# Fitting an antibody to a hydrophobic helix

The site on this target, the nickel-type superoxide dismutase maturation protease from Cyanophyceae, is a largely hydrophobic helix next to a charged loop. A binder has to cover aromatic and aliphatic side chains without stranding the charges and backbone polar groups around them.

Target sequence: MKLRLKLRRDWKEIGLWTLGKRWRFRVTGNSMLPTLHSGEDVLVCPIPRTVKIFPGEIIICRHPQRPSIRLVKRVTEAFYDGSCYVLSDNECEGSDSRSFGVVARELIIGKVTSRLI

Starting antibody Fv: VH: EVQLVQSGAEVKKPGSSVKVSCKASGGSFRTGVFSWVRQAPGQGLEWMGAIFVLVGLTLYAQKFQGRVTITADESTSTAYMELSSLRSEDTAVYYCARISFFSPAALYWGQGTLVTVSS VL: NFMLTQPHSVSESPGKTVTISCTRSSGSFSRDDVQWYQQRPGSAPTTVIYEGNKRPSGVPDRFSGSIDSSSNSASLTISGLKTEDEADYYCQSIDDIDFTAVFGGGTKLTVL

Numbering is sequential along each chain, not by an antibody scheme. All structures and binding outcomes here are computed predictions, not measurements. Each step compares a variant with the parent, the best-ranked design so far.

## 1. Heavy-chain L57Y

Heavy-chain L57, in CDR-H2, rests against target I14. The L57Y variant is predicted to bind more strongly than the parent and takes its place. Tyrosine keeps I14, reaches target W17 and L116, and hydrogen-bonds to target R9. The phenol probably suits this mixed surface by offering both a broad ring and a polar tip.

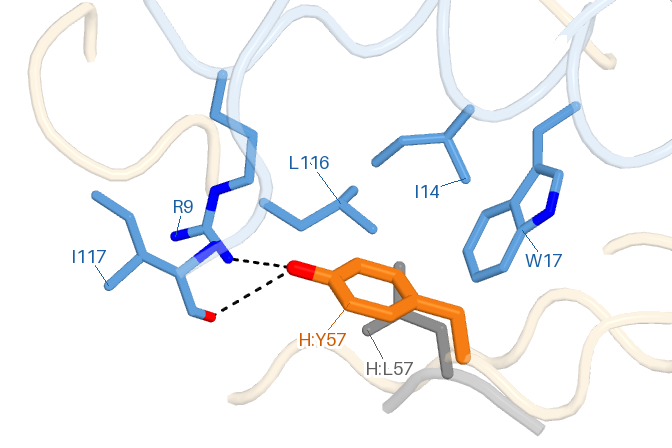
Heavy-chain L57Y, with the old side chain gray, the new one orange, and target R9, I14, W17, L116 and I117 blue. The close-ups each come from a single predicted structure, whose polar contacts are dashed; some don't hold up in repeat predictions, and the text doesn't count them.

## 2. Heavy-chain F52T

Heavy-chain F52, in CDR-H2, lies against target W11, I14 and G15. Against the parent, F52T is predicted to leave a far poorer binder, and it is dropped. No reliable binding pose emerges. Threonine is probably too small and polar to cover this face of the helix.

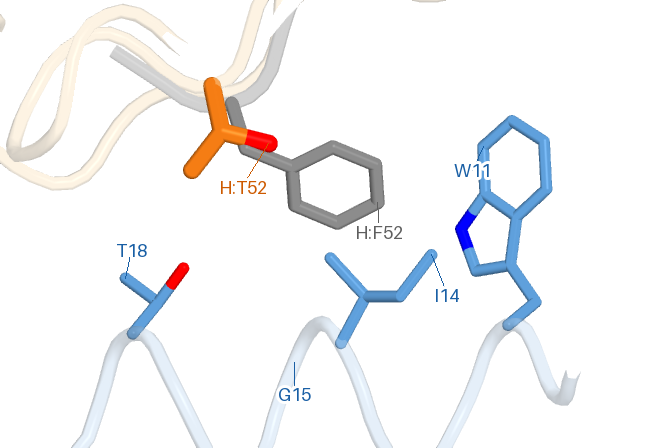
Heavy-chain F52T overlaid on the parent's pose, with target W11, I14, G15 and T18.

## 3. Heavy-chain Y57F

Heavy-chain Y57 hydrogen-bonds to target R9 and contacts I14, W17 and L116. Relative to the parent, Y57F makes a far poorer predicted binder, so tyrosine stays. The variant cannot be placed with confidence. Only the hydroxyl is removed, which suggests that it matters, but the size of the loss is unexplained, since leucine holds a pose without one.

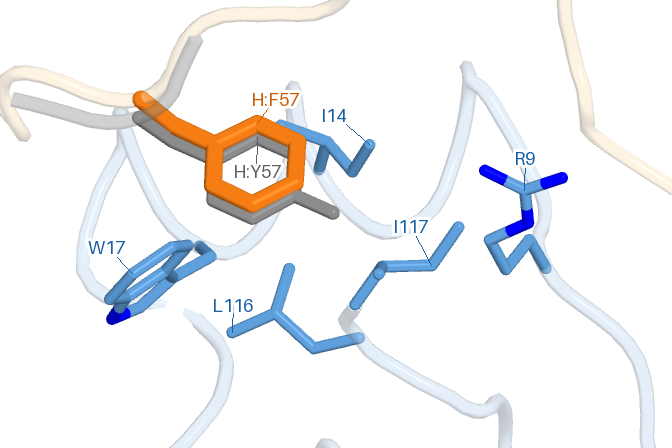
Heavy-chain Y57F with target R9, I14, W17 and L116.

## 4. Heavy-chain F101L + light-chain I97D

Heavy-chain F101, in CDR-H3, contacts target G15, T18 and L19, and its backbone hydrogen-bonds to W11. Light-chain I97, in CDR-L3, has no consistent contact. Our model suggests that the pair greatly enhances recognition of the target, and both mutations enter the parent.

Leucine covers the same helix patch, a backbone hydrogen bond to target W11 now comes from heavy-chain S100, and the aspartate grazes target R9. A smaller side chain may let CDR-H3 settle, and an acid may complement the arginine-rich loop, but neither mutation is tested alone.

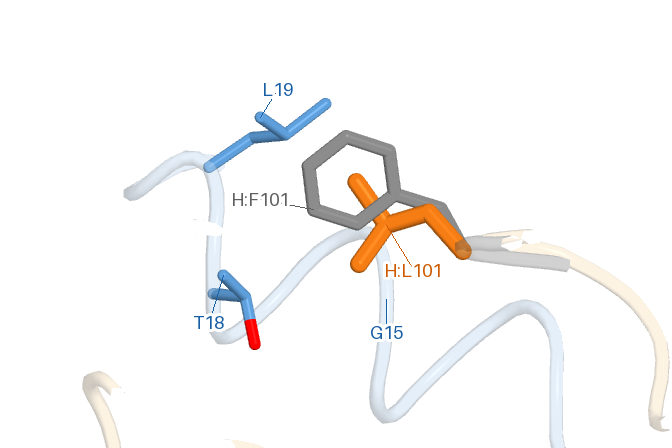
Heavy-chain F101L with target G15, T18 and L19.

## 5. Heavy-chain F102Q

Consider F102Q, at a CDR-H3 residue spanning target K12, G15, L16 and L19. Relative to the parent, predicted affinity is lowered, and the mutation is set aside. Glutamine only brushes target W11 and K12, so lost hydrophobic coverage along the helix is the likely cost.

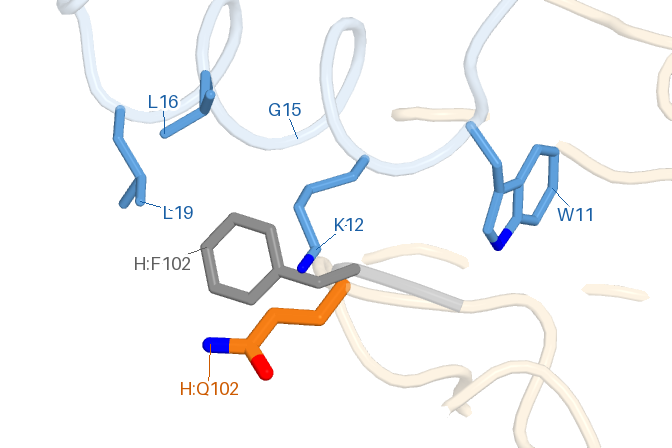
Heavy-chain F102Q with target W11, K12, G15, L16 and L19.

## 6. Heavy-chain L54R

Heavy-chain L54, in CDR-H2, touches target T18. The computed binding outlook for L54R is positive, and it joins the parent. Arginine keeps that contact and adds a hydrogen bond to the T18 backbone. Carbonyls near a helix's C-terminal end often lack partners, which may favor a long, positively charged donor.

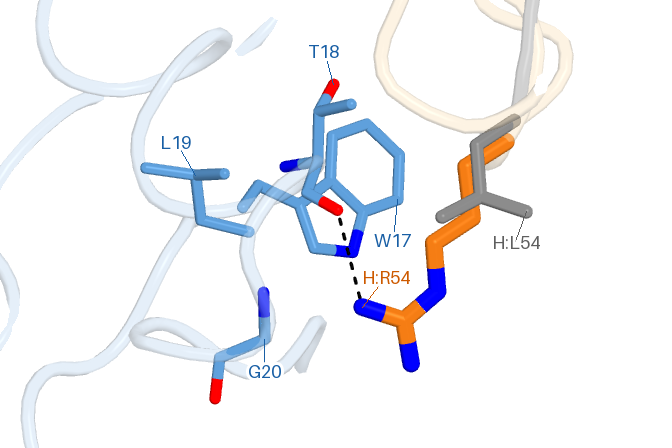
Heavy-chain L54R with target W17, T18, L19 and G20.

## 7. Light-chain A101L

Light-chain A101, in CDR-L3, makes no stable contact with the target. In the model, the A101L variant seems to bind more strongly than the parent, and it is carried forward. Leucine only just reaches target W11. It may fill space or steady its own loop, but the contacts do not explain the gain.

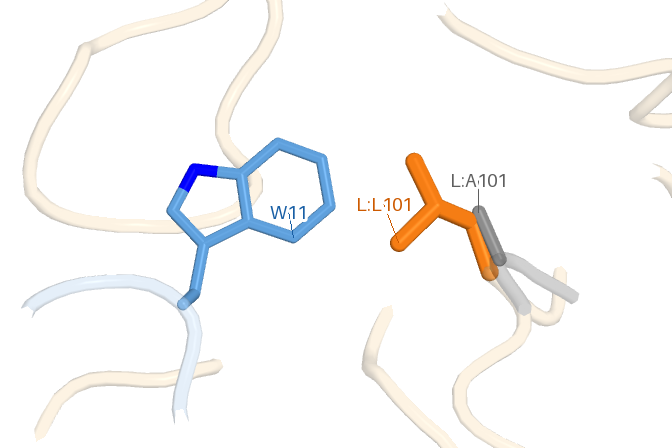
Light-chain A101L with target W11.

## 8. Heavy-chain Y57Q

In the current parent, heavy-chain Y57 lies against target I14, W17 and L116 and hydrogen-bonds to the L116 backbone. Y57Q is predicted to leave a poorer binder and is not kept. Glutamine retains I14 and W17 but loses both interactions with L116. A polar group without the ring's reach appears insufficient.

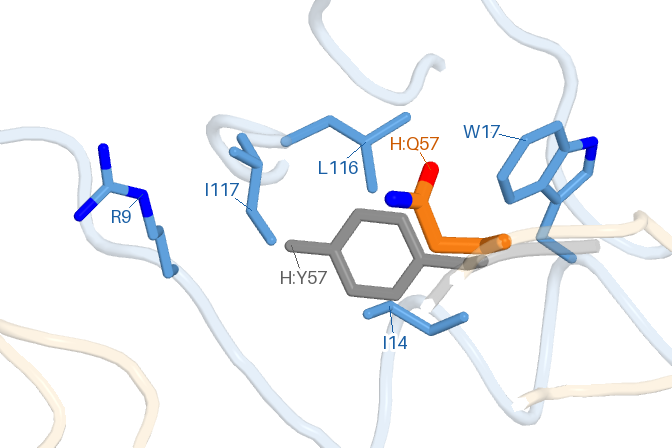
Heavy-chain Y57Q with target R9, I14, W17 and L116.

## 9. Light-chain D96M

Light-chain D96, in CDR-L3, forms a salt bridge with target R8. D96M makes a roughly equivalent predicted binder, so the parent stands. Methionine merely skims target R8 and R9. The salt bridge apparently adds little, perhaps because water competes for both charges.

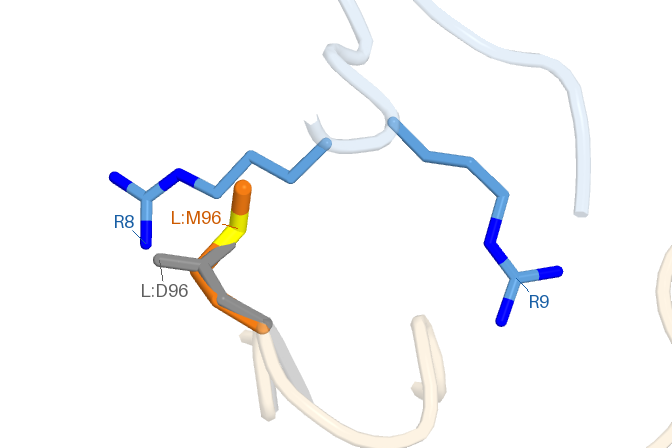
Light-chain D96M with target R8 and R9.

## 10. Heavy-chain R54N + Y57K

Heavy-chain R54 contacts target T18, while heavy-chain Y57 contacts target I14, W17 and L116; each also hydrogen-bonds to the target backbone. Our model suggests that the pair severely hinders recognition, and neither mutation is kept.

Asparagine preserves the bond to T18 but not the packing. Lysine still meets W17 and L116 but loses I14 and the backbone bond. Thinner packing at both positions may be responsible, though their shares cannot be separated.

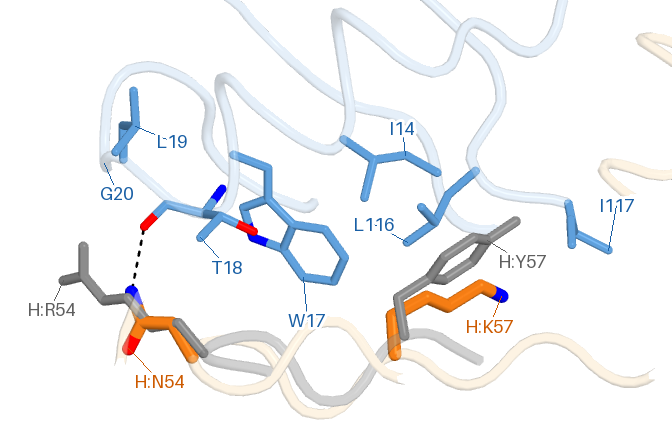
Heavy-chain R54N + Y57K with target I14, W17, T18 and L116.

## 11. Heavy-chain R54L + L101F

Consider R54L + L101F, where the arginine hydrogen-bonds to the backbone of target T18 and the leucine covers target G15, T18 and L19. Predicted affinity is lowered, and the parent is unchanged. Heavy-chain L54 touches T18 without the bond, and heavy-chain F101 keeps only G15 and L19. The result agrees with step 6, but does not reveal what position 101 contributes alone.

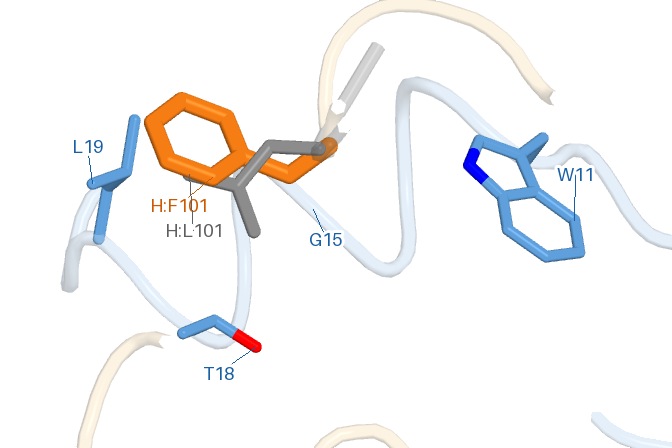
Heavy-chain L101F with target W11, G15, T18 and L19.

## 12. Heavy-chain F52E

Heavy-chain F52 sits against target W11 and I14. The computed binding outlook for F52E is strongly negative, so phenylalanine stays. The model finds no dependable pose. Removing the ring and putting a carboxylate against nonpolar side chains are both likely to be costly.

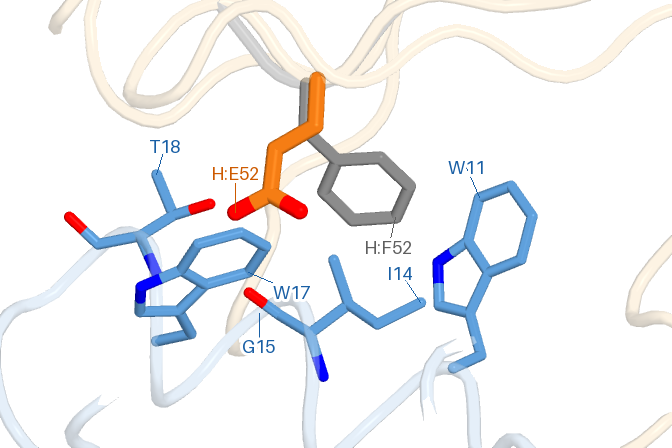
Heavy-chain F52E overlaid on the parent's pose, with target W11, I14, G15, W17 and T18.

## 13. Heavy-chain P104W

Heavy-chain P104, in CDR-H3, presses against target W11. The P104W variant is predicted to bind far less strongly than the parent and is dropped. The new tryptophan contacts target W11 and K12, but W11 loses its packing with heavy-chain V33 and its hydrogen bonds to the backbones of heavy-chain S100 and S103. The extra bulk probably distorts the pocket, outweighing contacts gained by CDR-H2.

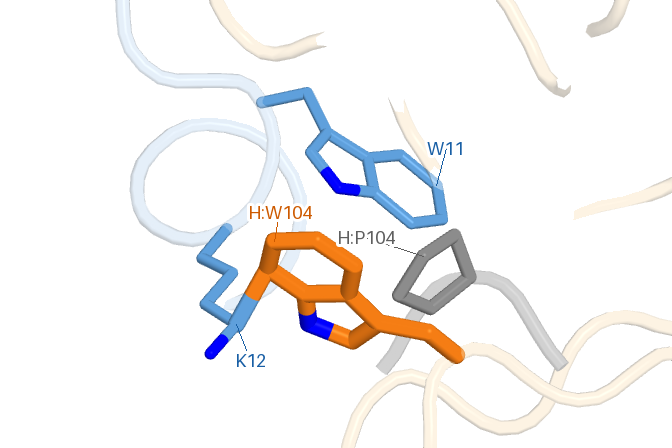
Heavy-chain P104W with target W11 and K12, the parent overlaid on the variant's pose.

## 14. Heavy-chain R30H

Heavy-chain R30, in CDR-H1, makes only glancing contact with target T18. R30H is predicted to leave binding about unchanged, and the parent is retained. Histidine is just as peripheral, which probably explains the tolerance.

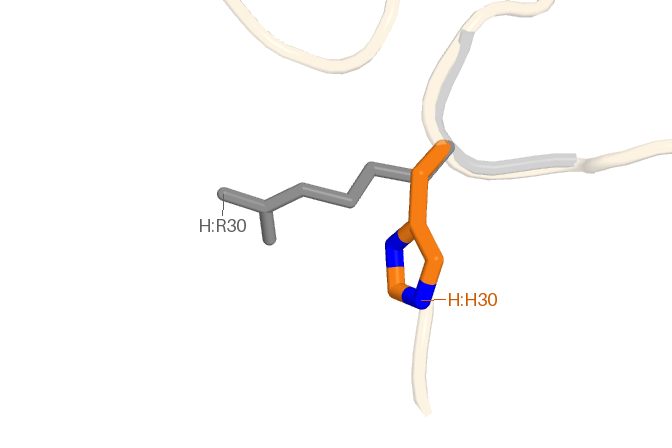
Heavy-chain R30H, with no target residue near enough to be drawn.

## 15. Heavy-chain F52T

Heavy-chain F52 contacts target W11 and I14 in a parent that has changed since step 2. Relative to this parent, F52T makes a far poorer predicted binder and is discarded. Again no reliable pose appears, suggesting that the mutations kept since then cannot compensate for the ring.

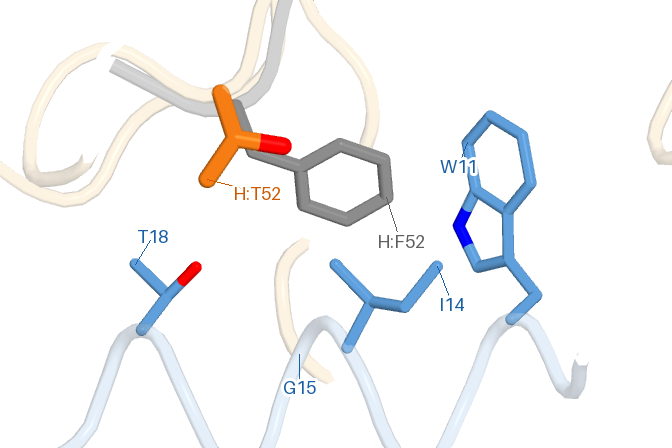
Heavy-chain F52T overlaid on the parent's pose, with target W11, I14, G15 and T18.

## The top-ranked design

The best design is the variant from step 7, carrying heavy-chain L54R + L57Y + F101L and light-chain I97D + A101L. It is predicted to bind far better than the start, and its interface is modelled with confidence.

Final sequence: VH: EVQLVQSGAEVKKPGSSVKVSCKASGGSFRTGVFSWVRQAPGQGLEWMGAIFVRVGYTLYAQKFQGRVTITADESTSTAYMELSSLRSEDTAVYYCARISLFSPAALYWGQGTLVTVSS VL: NFMLTQPHSVSESPGKTVTISCTRSSGSFSRDDVQWYQQRPGSAPTTVIYEGNKRPSGVPDRFSGSIDSSSNSASLTISGLKTEDEADYYCQSIDDDDFTLVFGGGTKLTVL

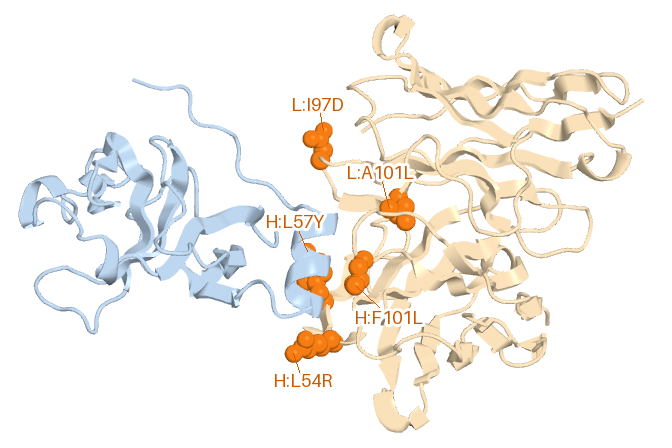
The final complex, with the target pale blue, the binder pale orange and side chains that differ from the start as orange spheres.

## What this target wants

The predictions favor a snug pocket around target W11, lined by heavy-chain V33, F52, L59, I99 and P104 and light-chain F99, with hydrogen bonds from the CDR-H3 backbone. Among the residues tried, they prefer an aromatic ring at heavy-chain 52 and compact proline at 104.

Along the helix, they favor hydrophobic coverage from heavy-chain L101 and F102, and side chains that both pack and hydrogen-bond: tyrosine at heavy-chain 57 and arginine at 54. Leucine is preferred to alanine at light-chain 101, while light-chain D97 is supported only together with heavy-chain L101. Heavy-chain 30 and light-chain 96 tolerate the mutations tried.

The predictions argue against small or charged residues at heavy-chain 52, trading away the ring of heavy-chain F102, losing either the ring or the hydroxyl of heavy-chain Y57, and crowding target W11 from heavy-chain 104.